The starting design was a 79-residue minibinder against apx1049, a de novo designed apixaban-binding protein. Every structure and binding outcome described here was computed, not measured.

Target: SGGSSARIAKAKKLIYKLEKLWNARDNDGILKLFKDDAVFNLNGVPYKGKEAIKKVLESAPKAKYKITKIDIKIVGNEIIVNVDVLATGPSGFTLKVKSTITFDEDMKITSYEVNLEGS

Starting design: MSEEERELLEEFLRYVRETLAAMRREVEAHLASPPPGSDAALERVARFLFGSFGRMDARHAEYRRRLAAIRRRHGLPPA

Predicted starting complex, target first:
Amino acid sequence: SGGSSARIAKAKKLIYKLEKLWNARDNDGILKLFKDDAVFNLNGVPYKGKEAIKKVLESAPKAKYKITKIDIKIVGNEIIVNVDVLATGPSGFTLKVKSTITFDEDMKITSYEVNLEGS
Amino acid sequence: MSEEERELLEEFLRYVRETLAAMRREVEAHLASPPPGSDAALERVARFLFGSFGRMDARHAEYRRRLAAIRRRHGLPPA
């Protein structure tokens, strides 16, 4: 295992990889980062397991995503990353998105929360 | 204020009013719909939330088209 510094560096690298994968609409690439029993949460609604998560990813709109803030915390054996993202549609319509992503000891995603602006 | 400035401002206000009215109608329609079975209900919620972004982008695109039309009438380049 690497020390805390190495795991933080890897978490940051994975967050930028996620940005690239979302922008490329590479849902299979995104899913590979998840544990089999991970939970994706969209505005409080949980989608458990890769089968359910895949369907949610397939419903995502056309948008370009840009990370504007990353905050990384170590909590026990997990790493919790809070990410601020701008989602911009083809017409230039822009929405602020807040995400919280949890990585386990093996640097797999166990929880991925997304909160869209609005309700 | 010039005629061009007035027309651009009026179009912005129309865009805001139409967007807010559409959002209200869409939420009300979603809440009035009976939910399907459990797995389908979760998928419908995701489609509604993500679909809302796409509908707002489409309304924004129409607004930009209307602004471009106003600017053309006044001999200006598109925005």

The binder lay against the target along its second helix. At one end, binder L42 and A46 met target Y47, and binder E43 formed a salt bridge with target K55. In the middle, binder L49, F50 and F53 covered a largely nonpolar surface including target L42, V56, P61 and L95. Farther along, binder M56 rested on target F93, while binder D57 and H60 hydrogen-bonded to target S91.

## Step 1

With E43Q, A46M, M56N and H60Q, the binder was predicted to bind far worse, and the start remained the incumbent. No reliable pose emerged. The replacements removed the charge that paired with target K55 and altered both neighbours of target F93, but their effects could not be separated.

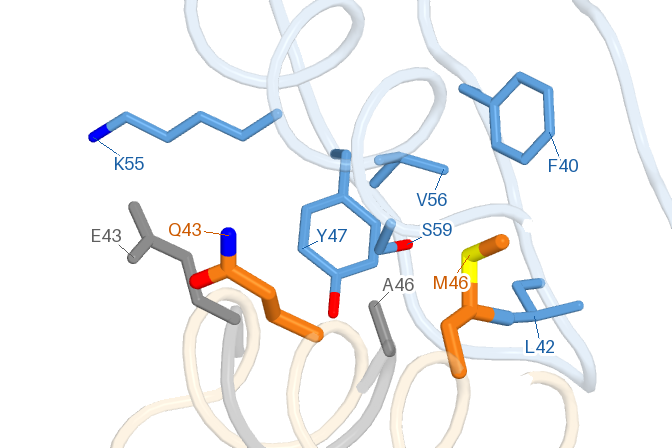
Binder A46M and E43Q near target Y47, K55 and V56, with old side chains gray, new ones orange and target residues blue. Dashes in these pictures mark polar contacts in a single prediction; the text follows the consensus of the predictions, so the two can differ.

## Step 2

T19V, L20F and R47K ranked lower and were dropped. Binder T19 and L20 had made no steady target contact, and R47 only grazed target S59. The variant's placement was uncertain, and the old contacts did not explain the decline.

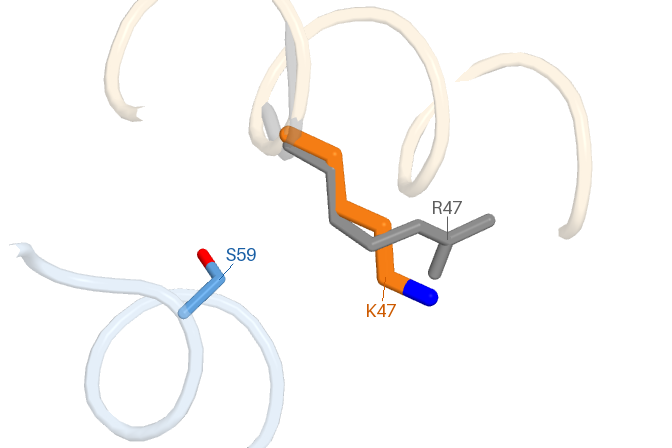
Binder R47K beside target S59.

## Step 3

Predicted affinity fell with L42V and A46N, so neither was kept. Both binder positions had lain against target Y47 and made backbone hydrogen bonds to it. The variant could not be placed with confidence, but a shorter branched residue and a polar amide may have suited that aromatic ring less well.

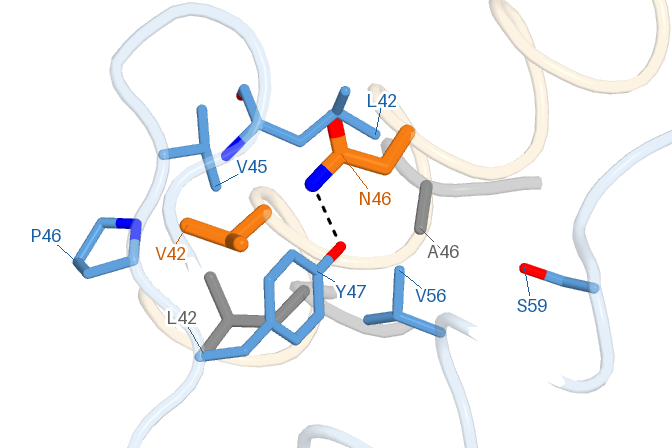
Binder A46N and L42V around target Y47 and V56.

## Step 4

D39E, E43L, A61K and R64K gave a better predicted binder, which became the incumbent. The salt bridge to target K55 moved from binder position 43 to the lengthened E39, while L43 lay against target K55 and V56. Binder K61 leaned on target S91 and K64 hydrogen-bonded to its backbone, where their predecessors had hardly reached. Either end of the helix could have supplied the gain.

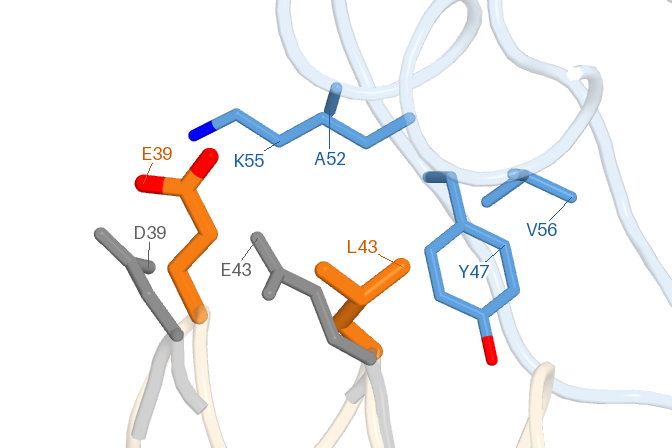
Binder E43L and D39E near target K55 and V56.

## Step 5

A46I, R47A, L49R and F50V ranked far lower and were discarded. No dependable pose was found. Binder F50 had spanned target L42, V56, P61 and their neighbours, which valine would struggle to cover, and arginine brought charge where binder L49 had met target L42. Both plausibly weakened the nonpolar centre.

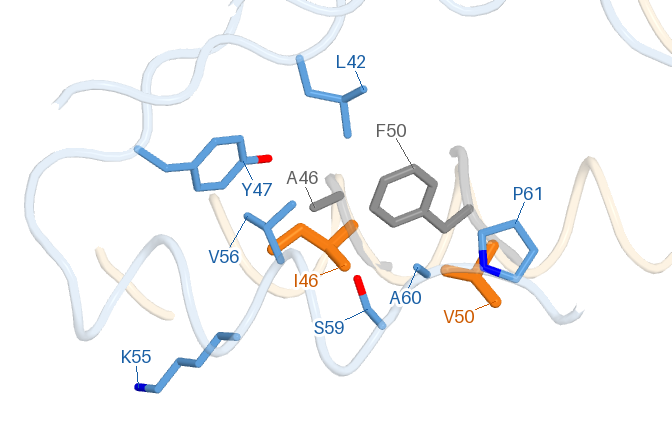
Binder F50V and A46I near target L42, V56 and P61.

## Step 6

The modelled interaction became far weaker with E39Y, F53H, D57N and K61H, leaving the incumbent in place. The binding geometry was unresolved. The set gave up the salt bridge to target K55, put a polar ring where binder F53 had met target P61, F93 and L95, and neutralised the aspartate beside target S91.

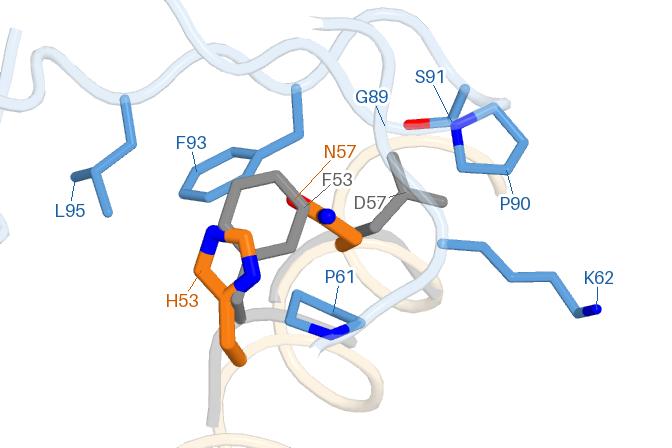
Binder F53H and D57N, laid onto the earlier pose, near target P61, S91 and F93.

## Step 7

A46V, F53T and M56I made a far poorer predicted binder and were set aside. There was no trustworthy pose to inspect. Threonine probably could not fill the space binder F53 had occupied between target P61 and L95, and all three new residues were beta-branched, which tends to destabilise a helix.

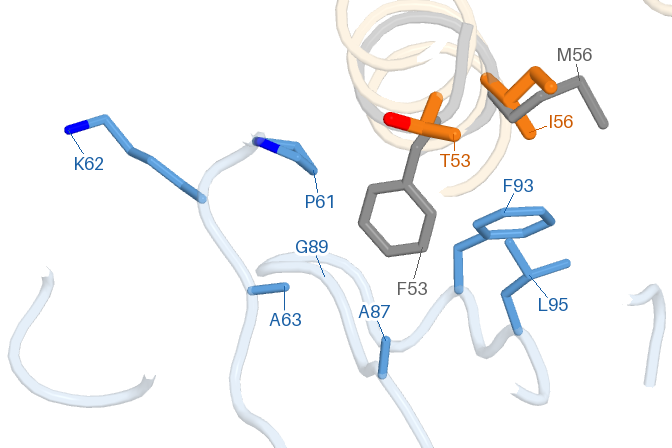
Binder F53T and M56I, laid onto the earlier pose, near target P61, F93 and L95.

## Step 8

The design carrying L31K, R47K and G54E was predicted to bind better and became the incumbent. Binder E54 now rested on target P61, which glycine had only brushed, and may also have steadied the helix. Binder K31 and K47 added no clear contact. Elsewhere, binder M23 reached target F93 and binder D57 gained hydrogen bonds to the backbone of target G92 and F93, although two bonds to target S91 were lost.

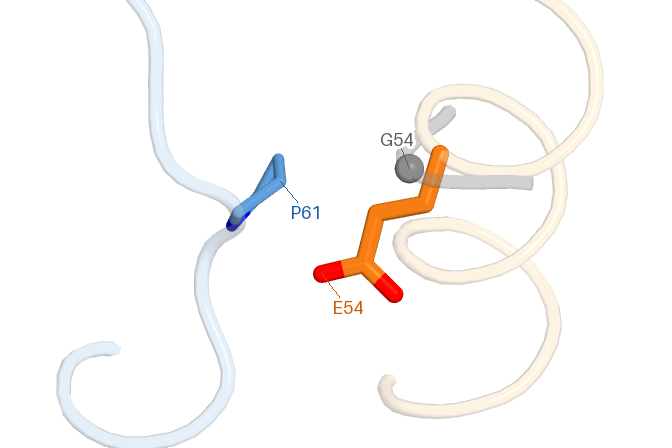
Binder G54E beside target P61.

## Step 9

A46V, M56H and D57S sent predicted affinity far down and were not retained. The model settled on no clear arrangement. Binder D57 had bonded to the backbone of target S91, G92 and F93, a network that a short, neutral serine would be unlikely to reproduce. The other two replacements may also have cost something.

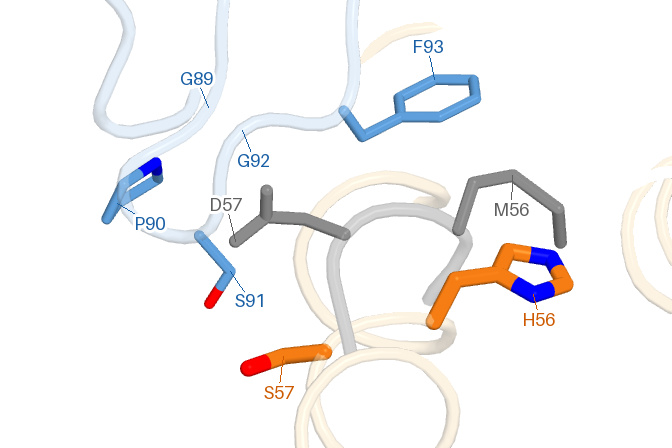
Binder D57S and M56H, laid onto the earlier pose, near target S91, G92 and F93.

## Step 10

E39L, L49S, D57Q and K64T ranked far lower, and the incumbent stood. The pose was again uncertain. These binder positions had supplied the salt bridge to target K55, nonpolar cover for target L42 and hydrogen bonds around target S91, so several anchors were disturbed at once.

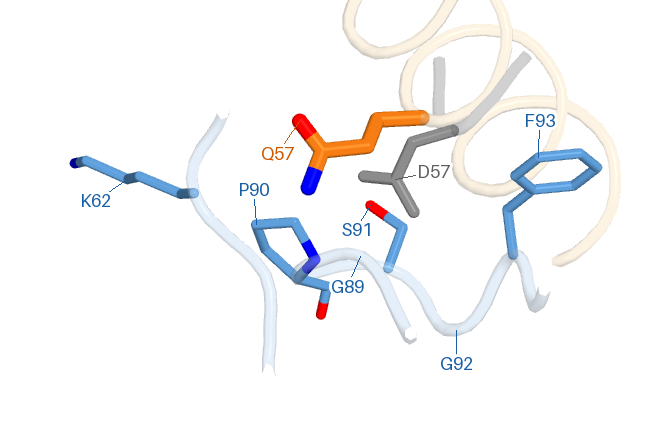
Binder D57Q, laid onto the earlier pose, near target S91, G92 and F93.

## Step 11

L43E, E54G, K61A and K64R left predicted affinity about level and were not adopted. All four restored starting residues. Binder E43 regained its salt bridge with target K55, while contacts with target P61 and S91 faded at the other three positions. The four incumbent residues therefore seemed dispensable as a group, hinting that other parts of the earlier gains, perhaps binder E39, mattered more.

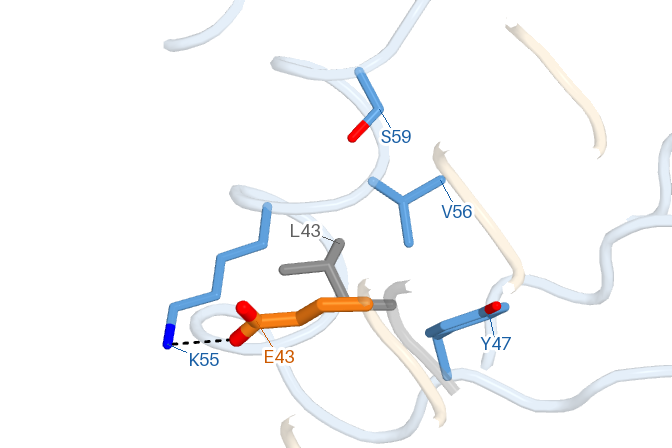
Binder L43E near target K55 and V56.

## Step 12

With A46M and H74Q, the binder was predicted to bind far better, and both entered the incumbent. Binder M46 kept alanine's contacts with target Y47 and V56 and extended to target S59. On the binder's first helix, F12 and V16 now met target F93, and M23 shifted to target L116.

Binder position 74 had no steady target contact before or after, so the long, flexible methionine was the likelier cause, though it was never tested alone. Its presence in step 1 suggested that the other replacements there, or the earlier background, had masked its value.

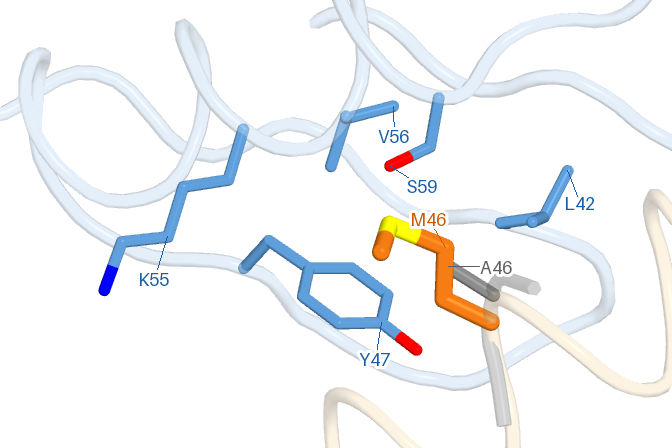
Binder A46M near target Y47, V56 and S59.

## Step 13

G37E and P78A ranked about the same and were not carried forward. Both lay in binder loops. E37 only skimmed target P46 and K48, and position 78 stayed clear of the target, consistent with their small effect.

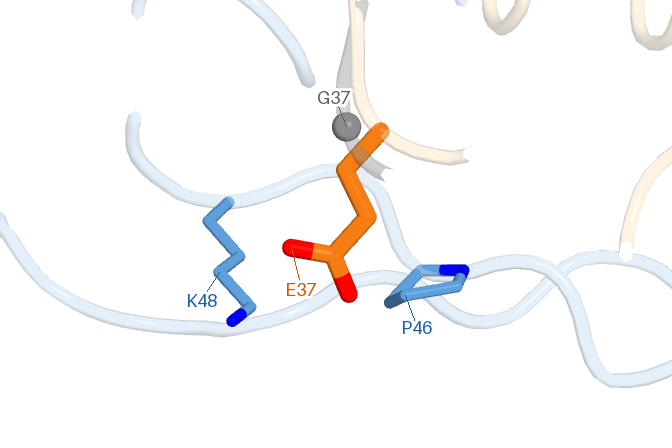
Binder G37E near target P46 and K48.

## Step 14

K31S, M46H, F50T and M56I made the modelled interaction far weaker and were rejected. Binder H46 and T50 both hydrogen-bonded to target S59, but H46 lost target Y47, and T50 gave up phenylalanine's packing with target L42, V56 and A60. Binder S31 left target G44, while I56 still touched target F93. New polar bonds apparently could not repay the lost nonpolar contact.

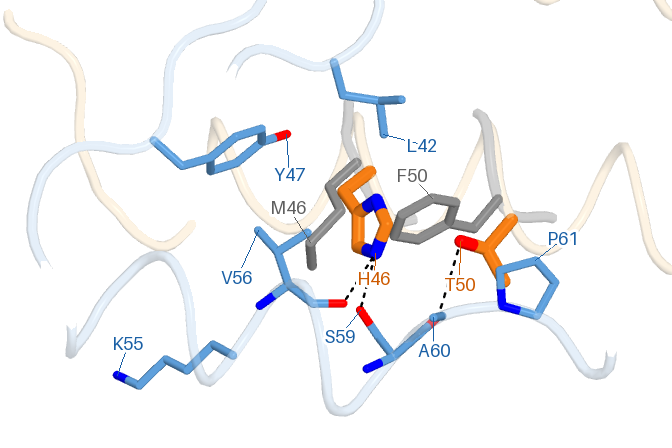
Binder M46H and F50T near target Y47, V56, S59 and P61.

## Step 15

L49S and M56F yielded a far poorer predicted binder, so the incumbent stayed. Binder S49 still touched target L42 and hydrogen-bonded to target N43, but offered much less nonpolar surface. Binder F56 reached target L95 as well as F93, while binder V16 and D57 lost their packing against target F93. A hollow at 49 or crowding at 56 could have been responsible.

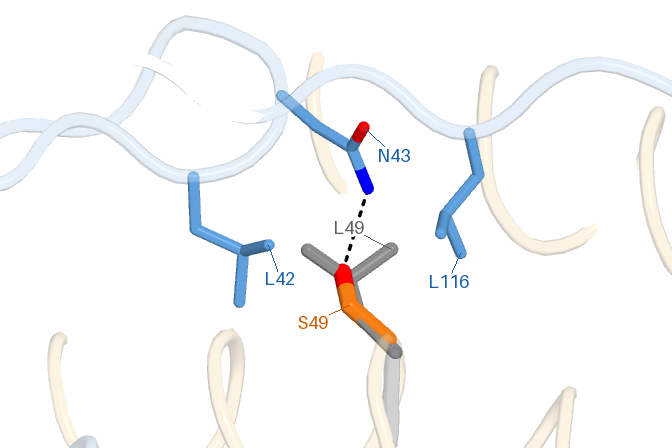
Binder L49S near target L42, N43 and L116.

## Step 16

L20N, M23Y and K31S were predicted to bind worse and were dropped. Binder L20, M23 and K31 had rested on target E117, L116 and G44, respectively. All three contacts disappeared, as did that of binder V27 with target V45, and binder Y23 met target N43 instead. The first helix thus appeared to give useful support.

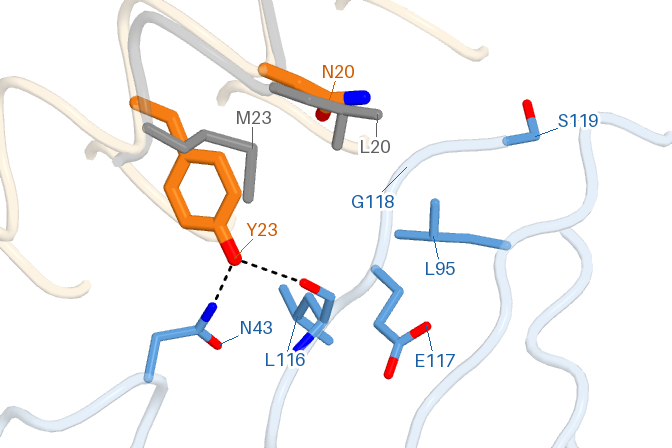
Binder M23Y and L20N near target N43, L116 and E117.

## Step 17

Predicted affinity was essentially unchanged with F53L, M56L and H60Y, and the incumbent was kept. Binder L53 touched only target P61 and L116, a smaller footprint than phenylalanine's, and L56 stayed on target F93. Binder Y60 lay against target S91, G92 and F93 without histidine's hydrogen bonds. In this combination, nonpolar bulk seemed sufficient.

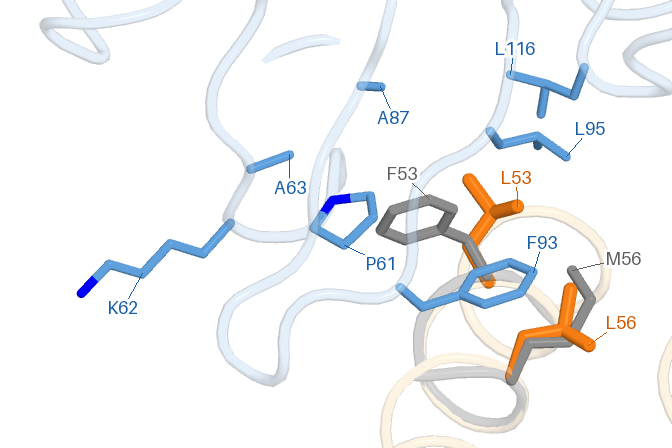
Binder F53L and M56L near target P61, F93 and L116.

## Step 18

A40E, H60F and E62R ranked level with the incumbent and did not replace it. Binder positions 40 and 62 made no steady target contact either way. Binder F60 covered target S91, G92 and F93, again suggesting that a ring could do without histidine's hydrogen bonds.

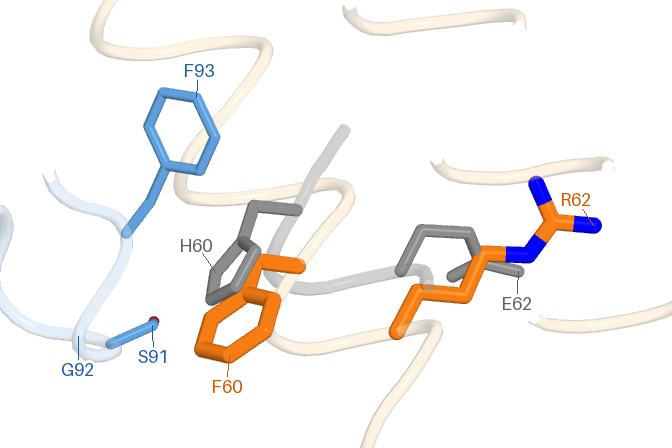
Binder H60F and E62R, with target S91, G92 and F93.

## What the target wants

The best design came from step 12. It carried L31K, D39E, E43L, A46M, R47K, G54E, A61K, R64K and H74Q, ranked far higher than the start and had a confidently modelled interface.

Final design: MSEEERELLEEFLRYVRETLAAMRREVEAHKASPPPGSEAALLRVMKFLFGSFERMDARHKEYKRRLAAIRRRQGLPPA

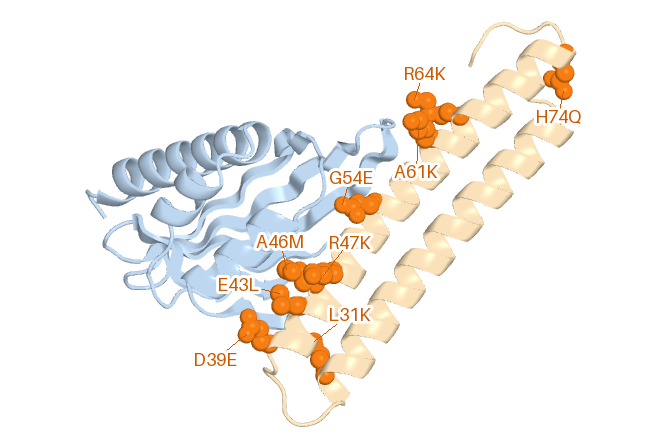
The final complex, with the target pale blue, the binder pale orange and side chains that differ from the start as orange spheres.

The predictions favored a continuous nonpolar face on the binder's second helix: L42 and M46 against target Y47, L49 against target L42, and F50 across target V56 and P61. Binder positions 53 and 56 suited phenylalanine and methionine, with leucines tolerated. At the edges, they favored an acid near target K55, aspartate at binder 57 for the backbone of target S91 and F93, and a ring at binder 60. First-helix contacts, especially from binder L20 and M23, appeared worth keeping.

Because replacements always came in groups, these preferences remain inferences. The predictions argued most consistently against designs that replaced binder D57 or put small, polar or charged side chains at binder 49, 50 or 53, as well as those with polar or beta-branched residues at binder 46.